# The interface between a minibinder and a halobacterial deoxycytidine deaminase

An arginine on a helix of the target, a deoxycytidine deaminase from Halobacteria, stands out at a site otherwise made largely of hydrophobic side chains and a few acids. A three-helix minibinder of 66 residues was mutated against this site, with each trial made from, and compared with, the best design so far. All structures and changes in binding described here were computed, and none was measured.

Target sequence: MSLTTATVALQNVFQSGASVADHLRPHDDESLADDQIQPNGVDLTVDAVFEPVEPGRIDTDGKRVGERRRVDPDPDEDGELLYWLEPGGYVVRYGEVITVPADHVGFVLPRSTLLRNGCTLETAVWDAGYEGRGEGLLQVHHPIEIRPGARVGQFLLSSADHDGGYTGEYQGEHTGDGRDGE

Starting binder sequence: GDDDDERAELMRILQQLMRQLRNLMFNYMEENPDEDAEDAMARLKKTPRYQALAQLIAQVIAAIFS

Modelled complex:
């Protein structure tokens, strides 16, 4: 029972890559490459890599993000730039500007090839109304070489119109207060 | 308010479920090293573990927008 329902709901929850592509654009190019558009999402590319260099802090009532530095790619044998990453935690900034429309949430999953090479990619769920250049945590567990502009994750988009059908006690809608906090 | 707190908690739960999905993908790839990566992903999506997690994800998404 739940297997069949879950399969249908998940397939209906994630939009086609063509539809998702309407909400992404390269930050410094005119259009997405054809191989970024996949059946159920759009592949995200690497624009920049950062390495944390200062400890952060999380208190029960406050937080501080540690400083980070940009990792520079180095030329390979042919003079083409390549990130040579040793094991560690890195922040990847994607090459795409992402817009999450009203009543949608966005997700990123790592490409299977990244996983096959001993790495993973984690990011926050992106809420409706987000617009910007996303970042993700690239966890490198085995040395890897990544070309700037290579595809490392896939952006997925989902809305409430899918087969979930749930109307429990949760109220999912924000009450419409656009107040800027300080 | 209370609606913002409920939505924030649902988003946190969703983030945890997505993390579980990524871990499932990673473990599956490690367990099936000889299979083509895209074929492995297609096969994973048919497994009971993946489908159960997908159902939970769909339920949380529906709750977020209810």

At the outset, the binder's first helix ran from the target's Asp127 across Val125, Phe107 and Leu109 to Leu115. The following loop hydrogen bonded to the target's Arg116, and the third helix reached from the target's Leu10 to Val105.

## The target's N-terminal helix and Leu115

The first trial modelled alanine 54 to valine, which appeared to enhance binding greatly. On the binder's third helix, alanine had touched only the target's Leu10, whereas valine also reached Val13 and Phe14. The larger side chain probably filled this hydrophobic patch better, although the whole pose also shifted. The mutation was kept.

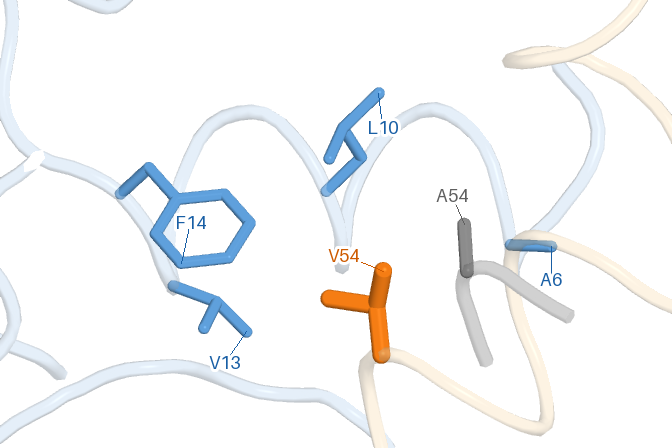
Alanine 54 (gray, old) to valine (orange, new), with the target's Ala6, Leu10, Val13 and Phe14 in blue. Dashes in these pictures mark polar contacts in a single prediction; a bond that most other predictions lack is treated as absent in the text.

The variant combining glutamate 30 to glutamine with glutamate 38 to aspartate showed better predicted binding. Gln30, on the first helix, formed a new hydrogen bond to the backbone of the target's Leu115. Asp38, on the second, turned a glancing contact with the target's Ser112 into a hydrogen bond, and the binder's Phe26 gained neighbours too. Either mutation could have been responsible, and both were carried forward.

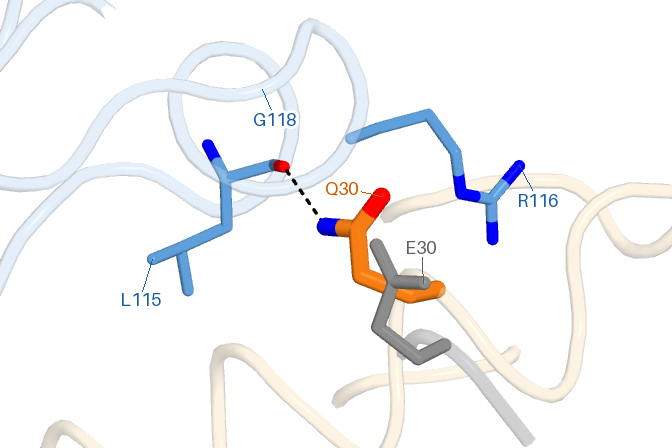
Glutamate 30 to glutamine, with the target's Leu115, Arg116 and Gly118.

## The Val125 loop and neighbouring strands

For glutamine 15 to glutamate, on the first helix, the computed verdict was that binding held steady. Both residues lay against the target's Ala124 and Val125 and hydrogen bonded to the Val125 backbone, so the added charge seemed to matter little. The mutation was not retained.

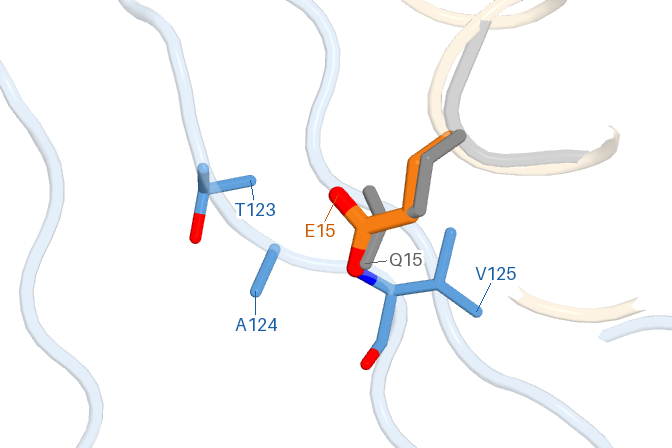
Glutamine 15 to glutamate, with the target's Thr123, Ala124 and Val125.

When glutamine 15 to glutamate was made together with alanine 37 to proline, isoleucine 61 to valine and alanine 62 to aspartate, predicted binding went up. Glu15 now lacked the backbone hydrogen bond, while Pro37 kept alanine's contacts with the target's Ser112 and Arg116. On the third helix, Val61 exchanged the target's Phe107 for Ser158, and Asp62 skimmed the target's Ser159 to His162. These contacts offered no clear explanation for the gain. All four mutations were adopted.

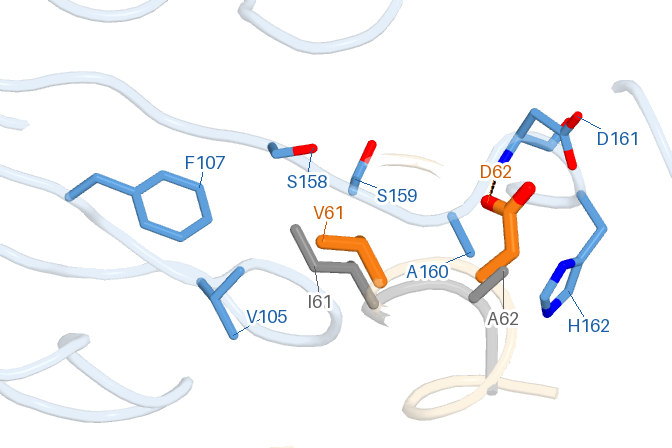
Isoleucine 61 to valine and alanine 62 to aspartate, with the target's Val105, Phe107 and Ser158 to His162.

With methionine 11 to glutamine, modelled binding suffered. Methionine, on the first helix, had rested against the target's Val125 and Asp127. Glutamine hydrogen bonded to Asp127 but gave up Val125, and the binder's Arg7 lost its salt bridge to Asp127. The new bond was apparently a poor exchange, and methionine stayed.

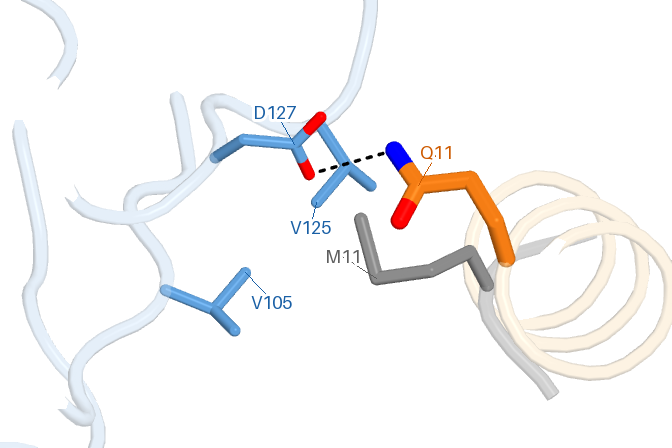
Methionine 11 to glutamine, with the target's Val105, Val125 and Asp127.

Incorporating methionine 11 to histidine, glutamate 15 to serine and phenylalanine 26 to methionine reduced predicted affinity sharply. His11 behaved like glutamine, bonding to the target's Asp127 while the binder's Arg7 let go, and Ser15 hardly reached the target's Val125. Phe26 had covered the target's Leu115, Gly118, Cys119, Thr120 and His141, of which methionine retained only Leu115. Any of these losses could have contributed, and the set was discarded.

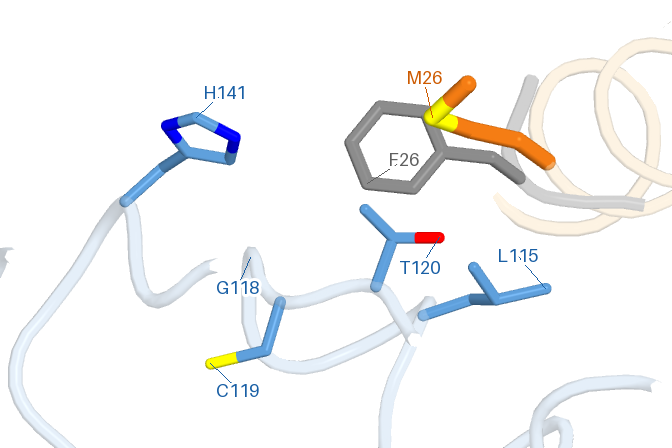
Phenylalanine 26 to methionine, with the target's Leu115, Gly118, Cys119, Thr120 and His141.

The next trial modelled glutamate 15 to isoleucine, which appeared to impair binding. Isoleucine still touched the target's Val125, but the binder's Met11, Leu21 and Arg22 lost close contact with the target's Val125, Leu109 and Glu122, respectively. A side chain branched near the backbone may have unsettled the seating of the helix. Glutamate was retained.

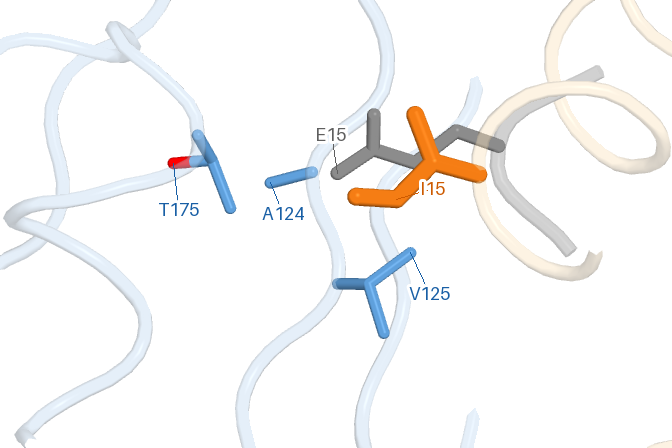
Glutamate 15 to isoleucine, with the target's Ala124, Val125 and Thr175.

## From Leu109 to Arg116

The variant carrying arginine 7 to threonine, arginine 22 to alanine, methionine 25 to serine and glutamate 35 to aspartate showed far poorer predicted binding. The first helix lost its salt bridges to the target's Asp127 and Glu122, along with Met25's packing against the target's Leu109 and Leu115. In the binder's loop, Asp35 gained a salt bridge to the target's Arg116, which apparently could not compensate. None of these mutations was kept.

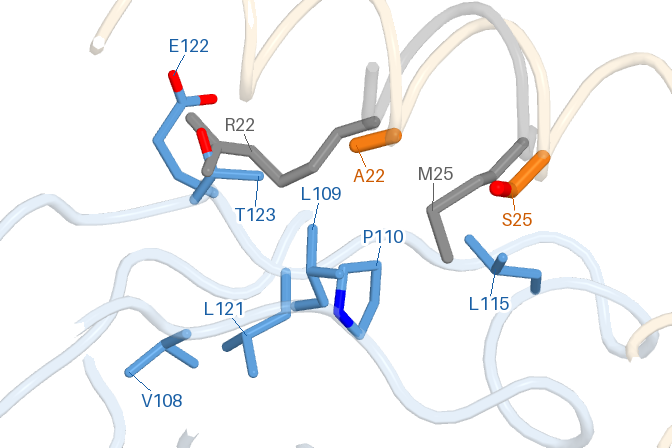
Arginine 22 to alanine and methionine 25 to serine, with the target's Leu109, Pro110, Leu115 and Glu122.

For methionine 25 to phenylalanine with methionine 41 to asparagine, the computed verdict was much worse binding. Met25 had lain on the target's Leu109 and Leu115, and Met41, from the second helix, on the target's Ser112. The variant could not be placed reliably, so its contacts were unknown and crowding by the rigid ring remained a conjecture. Both methionines stayed.

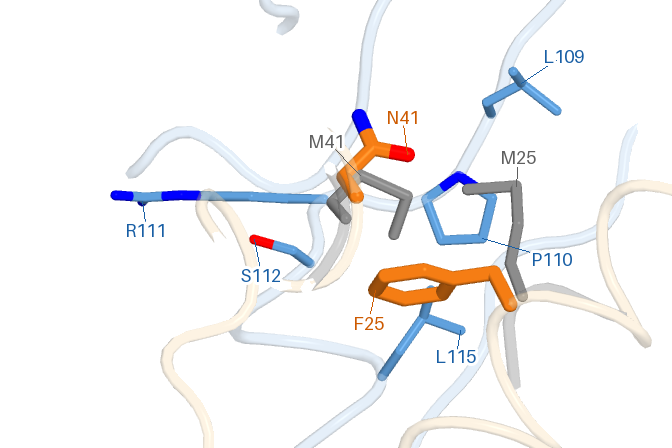
Methionine 25 to phenylalanine and methionine 41 to asparagine, laid onto the earlier design's pose beside the target's Leu109 to Ser112 and Leu115.

When asparagine 32 to histidine was made in the binder's loop, predicted binding stayed put. Both residues hydrogen bonded to the target's Arg116 through their backbone, which probably left the side chain with little role. The mutation was not taken forward.

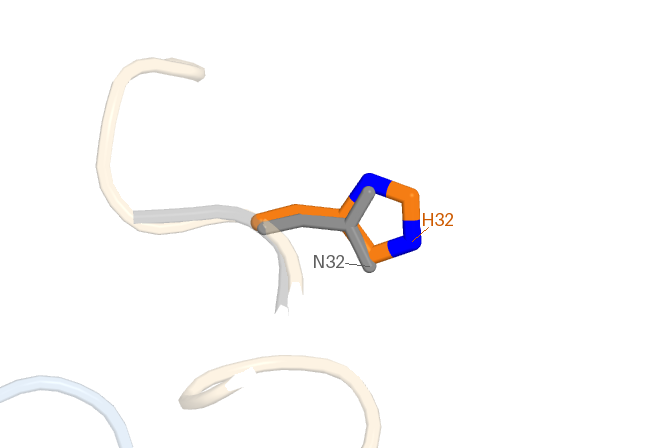
Asparagine 32 to histidine, with no target residue close enough to be drawn.

## Across the three binder helices

With arginine 22 to serine, glutamate 35 to lysine, methionine 41 to serine and phenylalanine 65 to tyrosine, modelled binding suffered. Tyr65, on the third helix, added hydrogen bonds to the target's His104, Asp127 and Ala128, and Lys35 preserved the backbone bond to the target's Arg116. Ser41 hydrogen bonded to the target's Ser112, but the binder's Asp38 ceased to. Ser22 lost the salt bridge to the target's Glu122, a plausible but unisolated cause of the decline. The set was dropped.

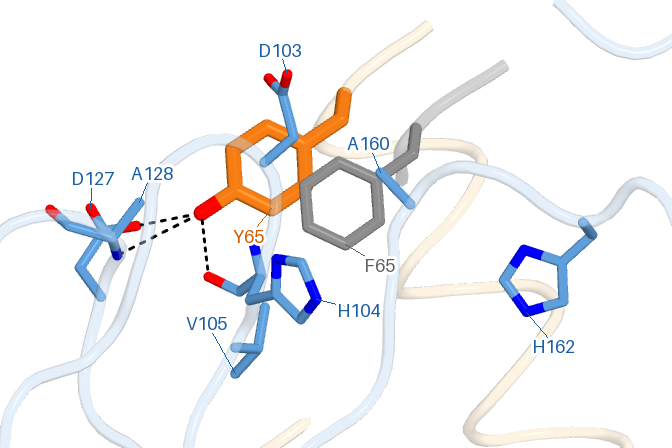
Phenylalanine 65 to tyrosine, with the target's Asp103, His104, Val105, Asp127, Ala128 and Ala160.

Incorporating glutamate 15 to asparagine, lysine 45 to glutamate and alanine 58 to glycine boosted predicted affinity. Asn15 regained the hydrogen bond to the backbone of the target's Val125. Glu45, on the second helix, met the target's Leu10, where lysine had made no lasting contact, while Gly58, on the third, only grazed the target's Val13 that alanine had rested on. Their contributions could not be separated, and all were carried forward.

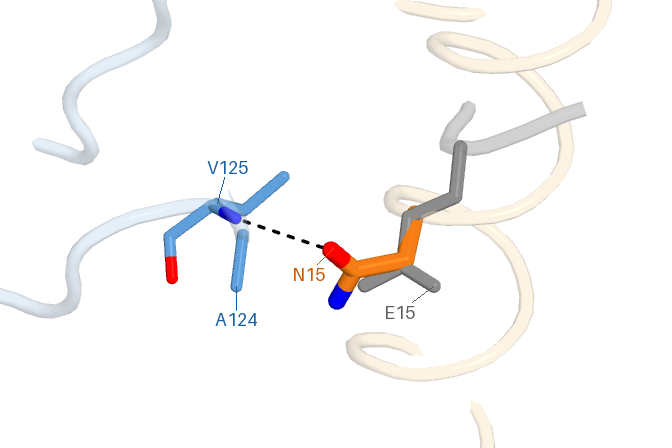
Glutamate 15 to asparagine, with the target's Ala124 and Val125.

Aspartate 62 to arginine was then modelled and appeared to leave binding unaffected. Aspartate had hydrogen bonded to the backbone of the target's Asp161 while sitting near its like charge. Arginine lay against the target's Ala160 instead, so losing the bond and the repulsion may have balanced out. Aspartate remained.

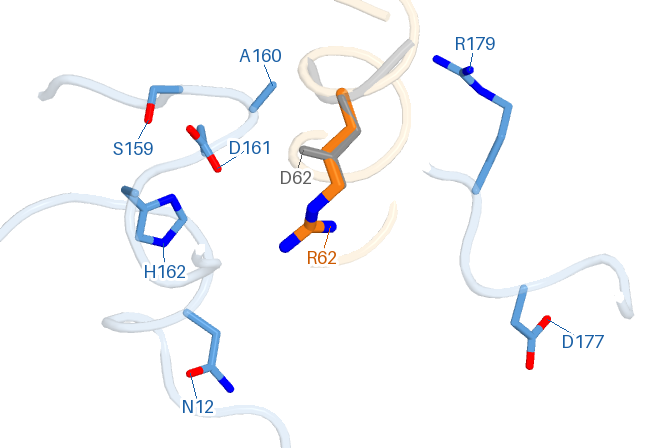
Aspartate 62 to arginine, with the target's Ser159, Ala160, Asp161 and His162.

The variant pairing asparagine 15 to glutamate with proline 33 to threonine showed essentially unchanged predicted binding. This time Glu15 held the bond to the target's Val125 backbone and also touched Ala124, while Thr33 maintained the loop's backbone bond to the target's Arg116. This suggested that asparagine itself had not been essential to the earlier gain. Neither mutation was adopted.

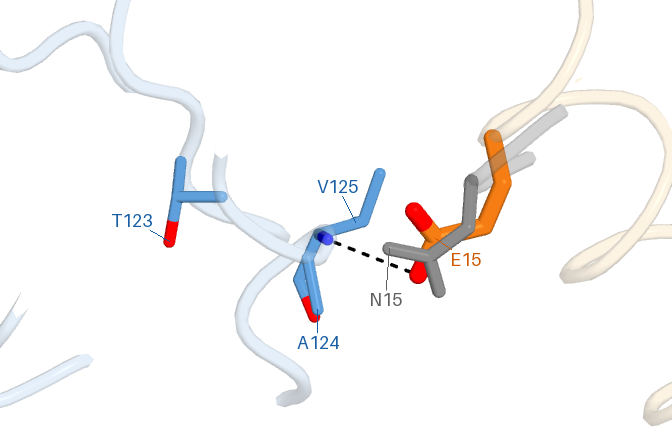
Asparagine 15 to glutamate, with the target's Thr123, Ala124 and Val125.

For isoleucine 13 to glutamate, the computed verdict was steady binding. Neither residue made lasting contact with the target from this first-helix position, which probably explained the tolerance of a new charge. Isoleucine stayed.

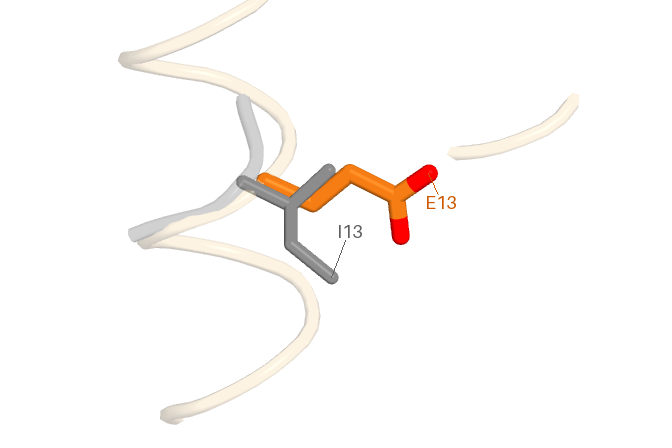
Isoleucine 13 to glutamate, with no target residue close enough to be drawn.

When glutamine 59 to glutamate was made on the third helix, predicted binding again stayed put. Neither the amide nor the acid engaged the target consistently, and the mutation was left out.

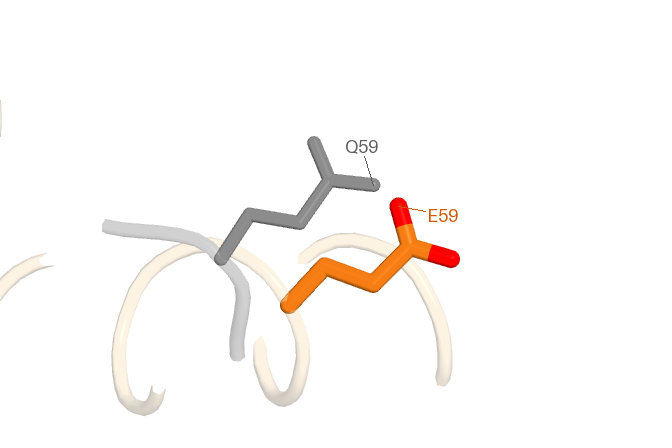
Glutamine 59 to glutamate, with no target residue close enough to be drawn.

## The interface as a whole

The best design overall came from the twelfth trial. It carried Asn15, Gln30, Pro37, Asp38, Glu45, Val54, Gly58, Val61 and Asp62, had a confidently modelled interface, and was predicted to bind far better than the starting design.

Final binder sequence: GDDDDERAELMRILNQLMRQLRNLMFNYMQENPDEDPDDAMARLEKTPRYQALVQLIGQVVDAIFS

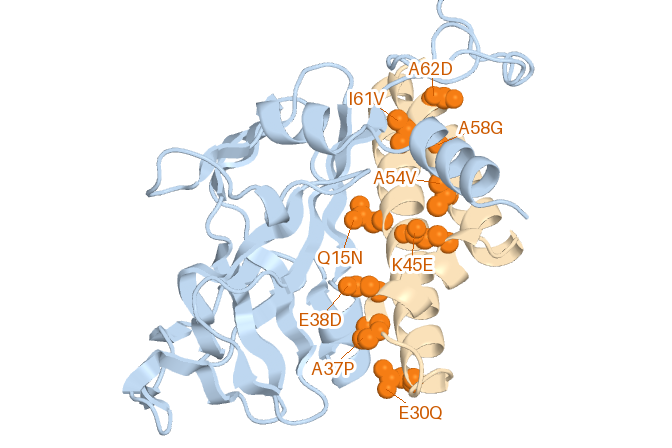
The final complex, with the target in pale blue, the binder in pale orange and the side chains that differ from the start as orange spheres.

The predictions favored hydrophobic coverage of the target, most clearly by binder Val54 on the target's Leu10, Val13 and Phe14, and by binder Met11 on the target's Val125. The better designs also kept binder Met25 and Phe26 around the target's Leu115, and binder Arg7 and Arg22 opposite the target's Asp127 and Glu122, although these were changed only in combinations. Binder Gln30 and Asp38 were favored as a pair, hydrogen bonding to the target's Leu115 backbone and Ser112.

The target's Arg116 was engaged by the binder loop's backbone, which tolerated side-chain changes at positions 32 and 33. Binder position 15 accepted glutamine, glutamate or asparagine, and positions 13, 59 and 62 tolerated changes of charge. The predictions argued against isoleucine at position 15, against trading Met11's packing for a hydrogen bond, and against combinations that shortened the first helix's arginines or stripped away its hydrophobic contacts.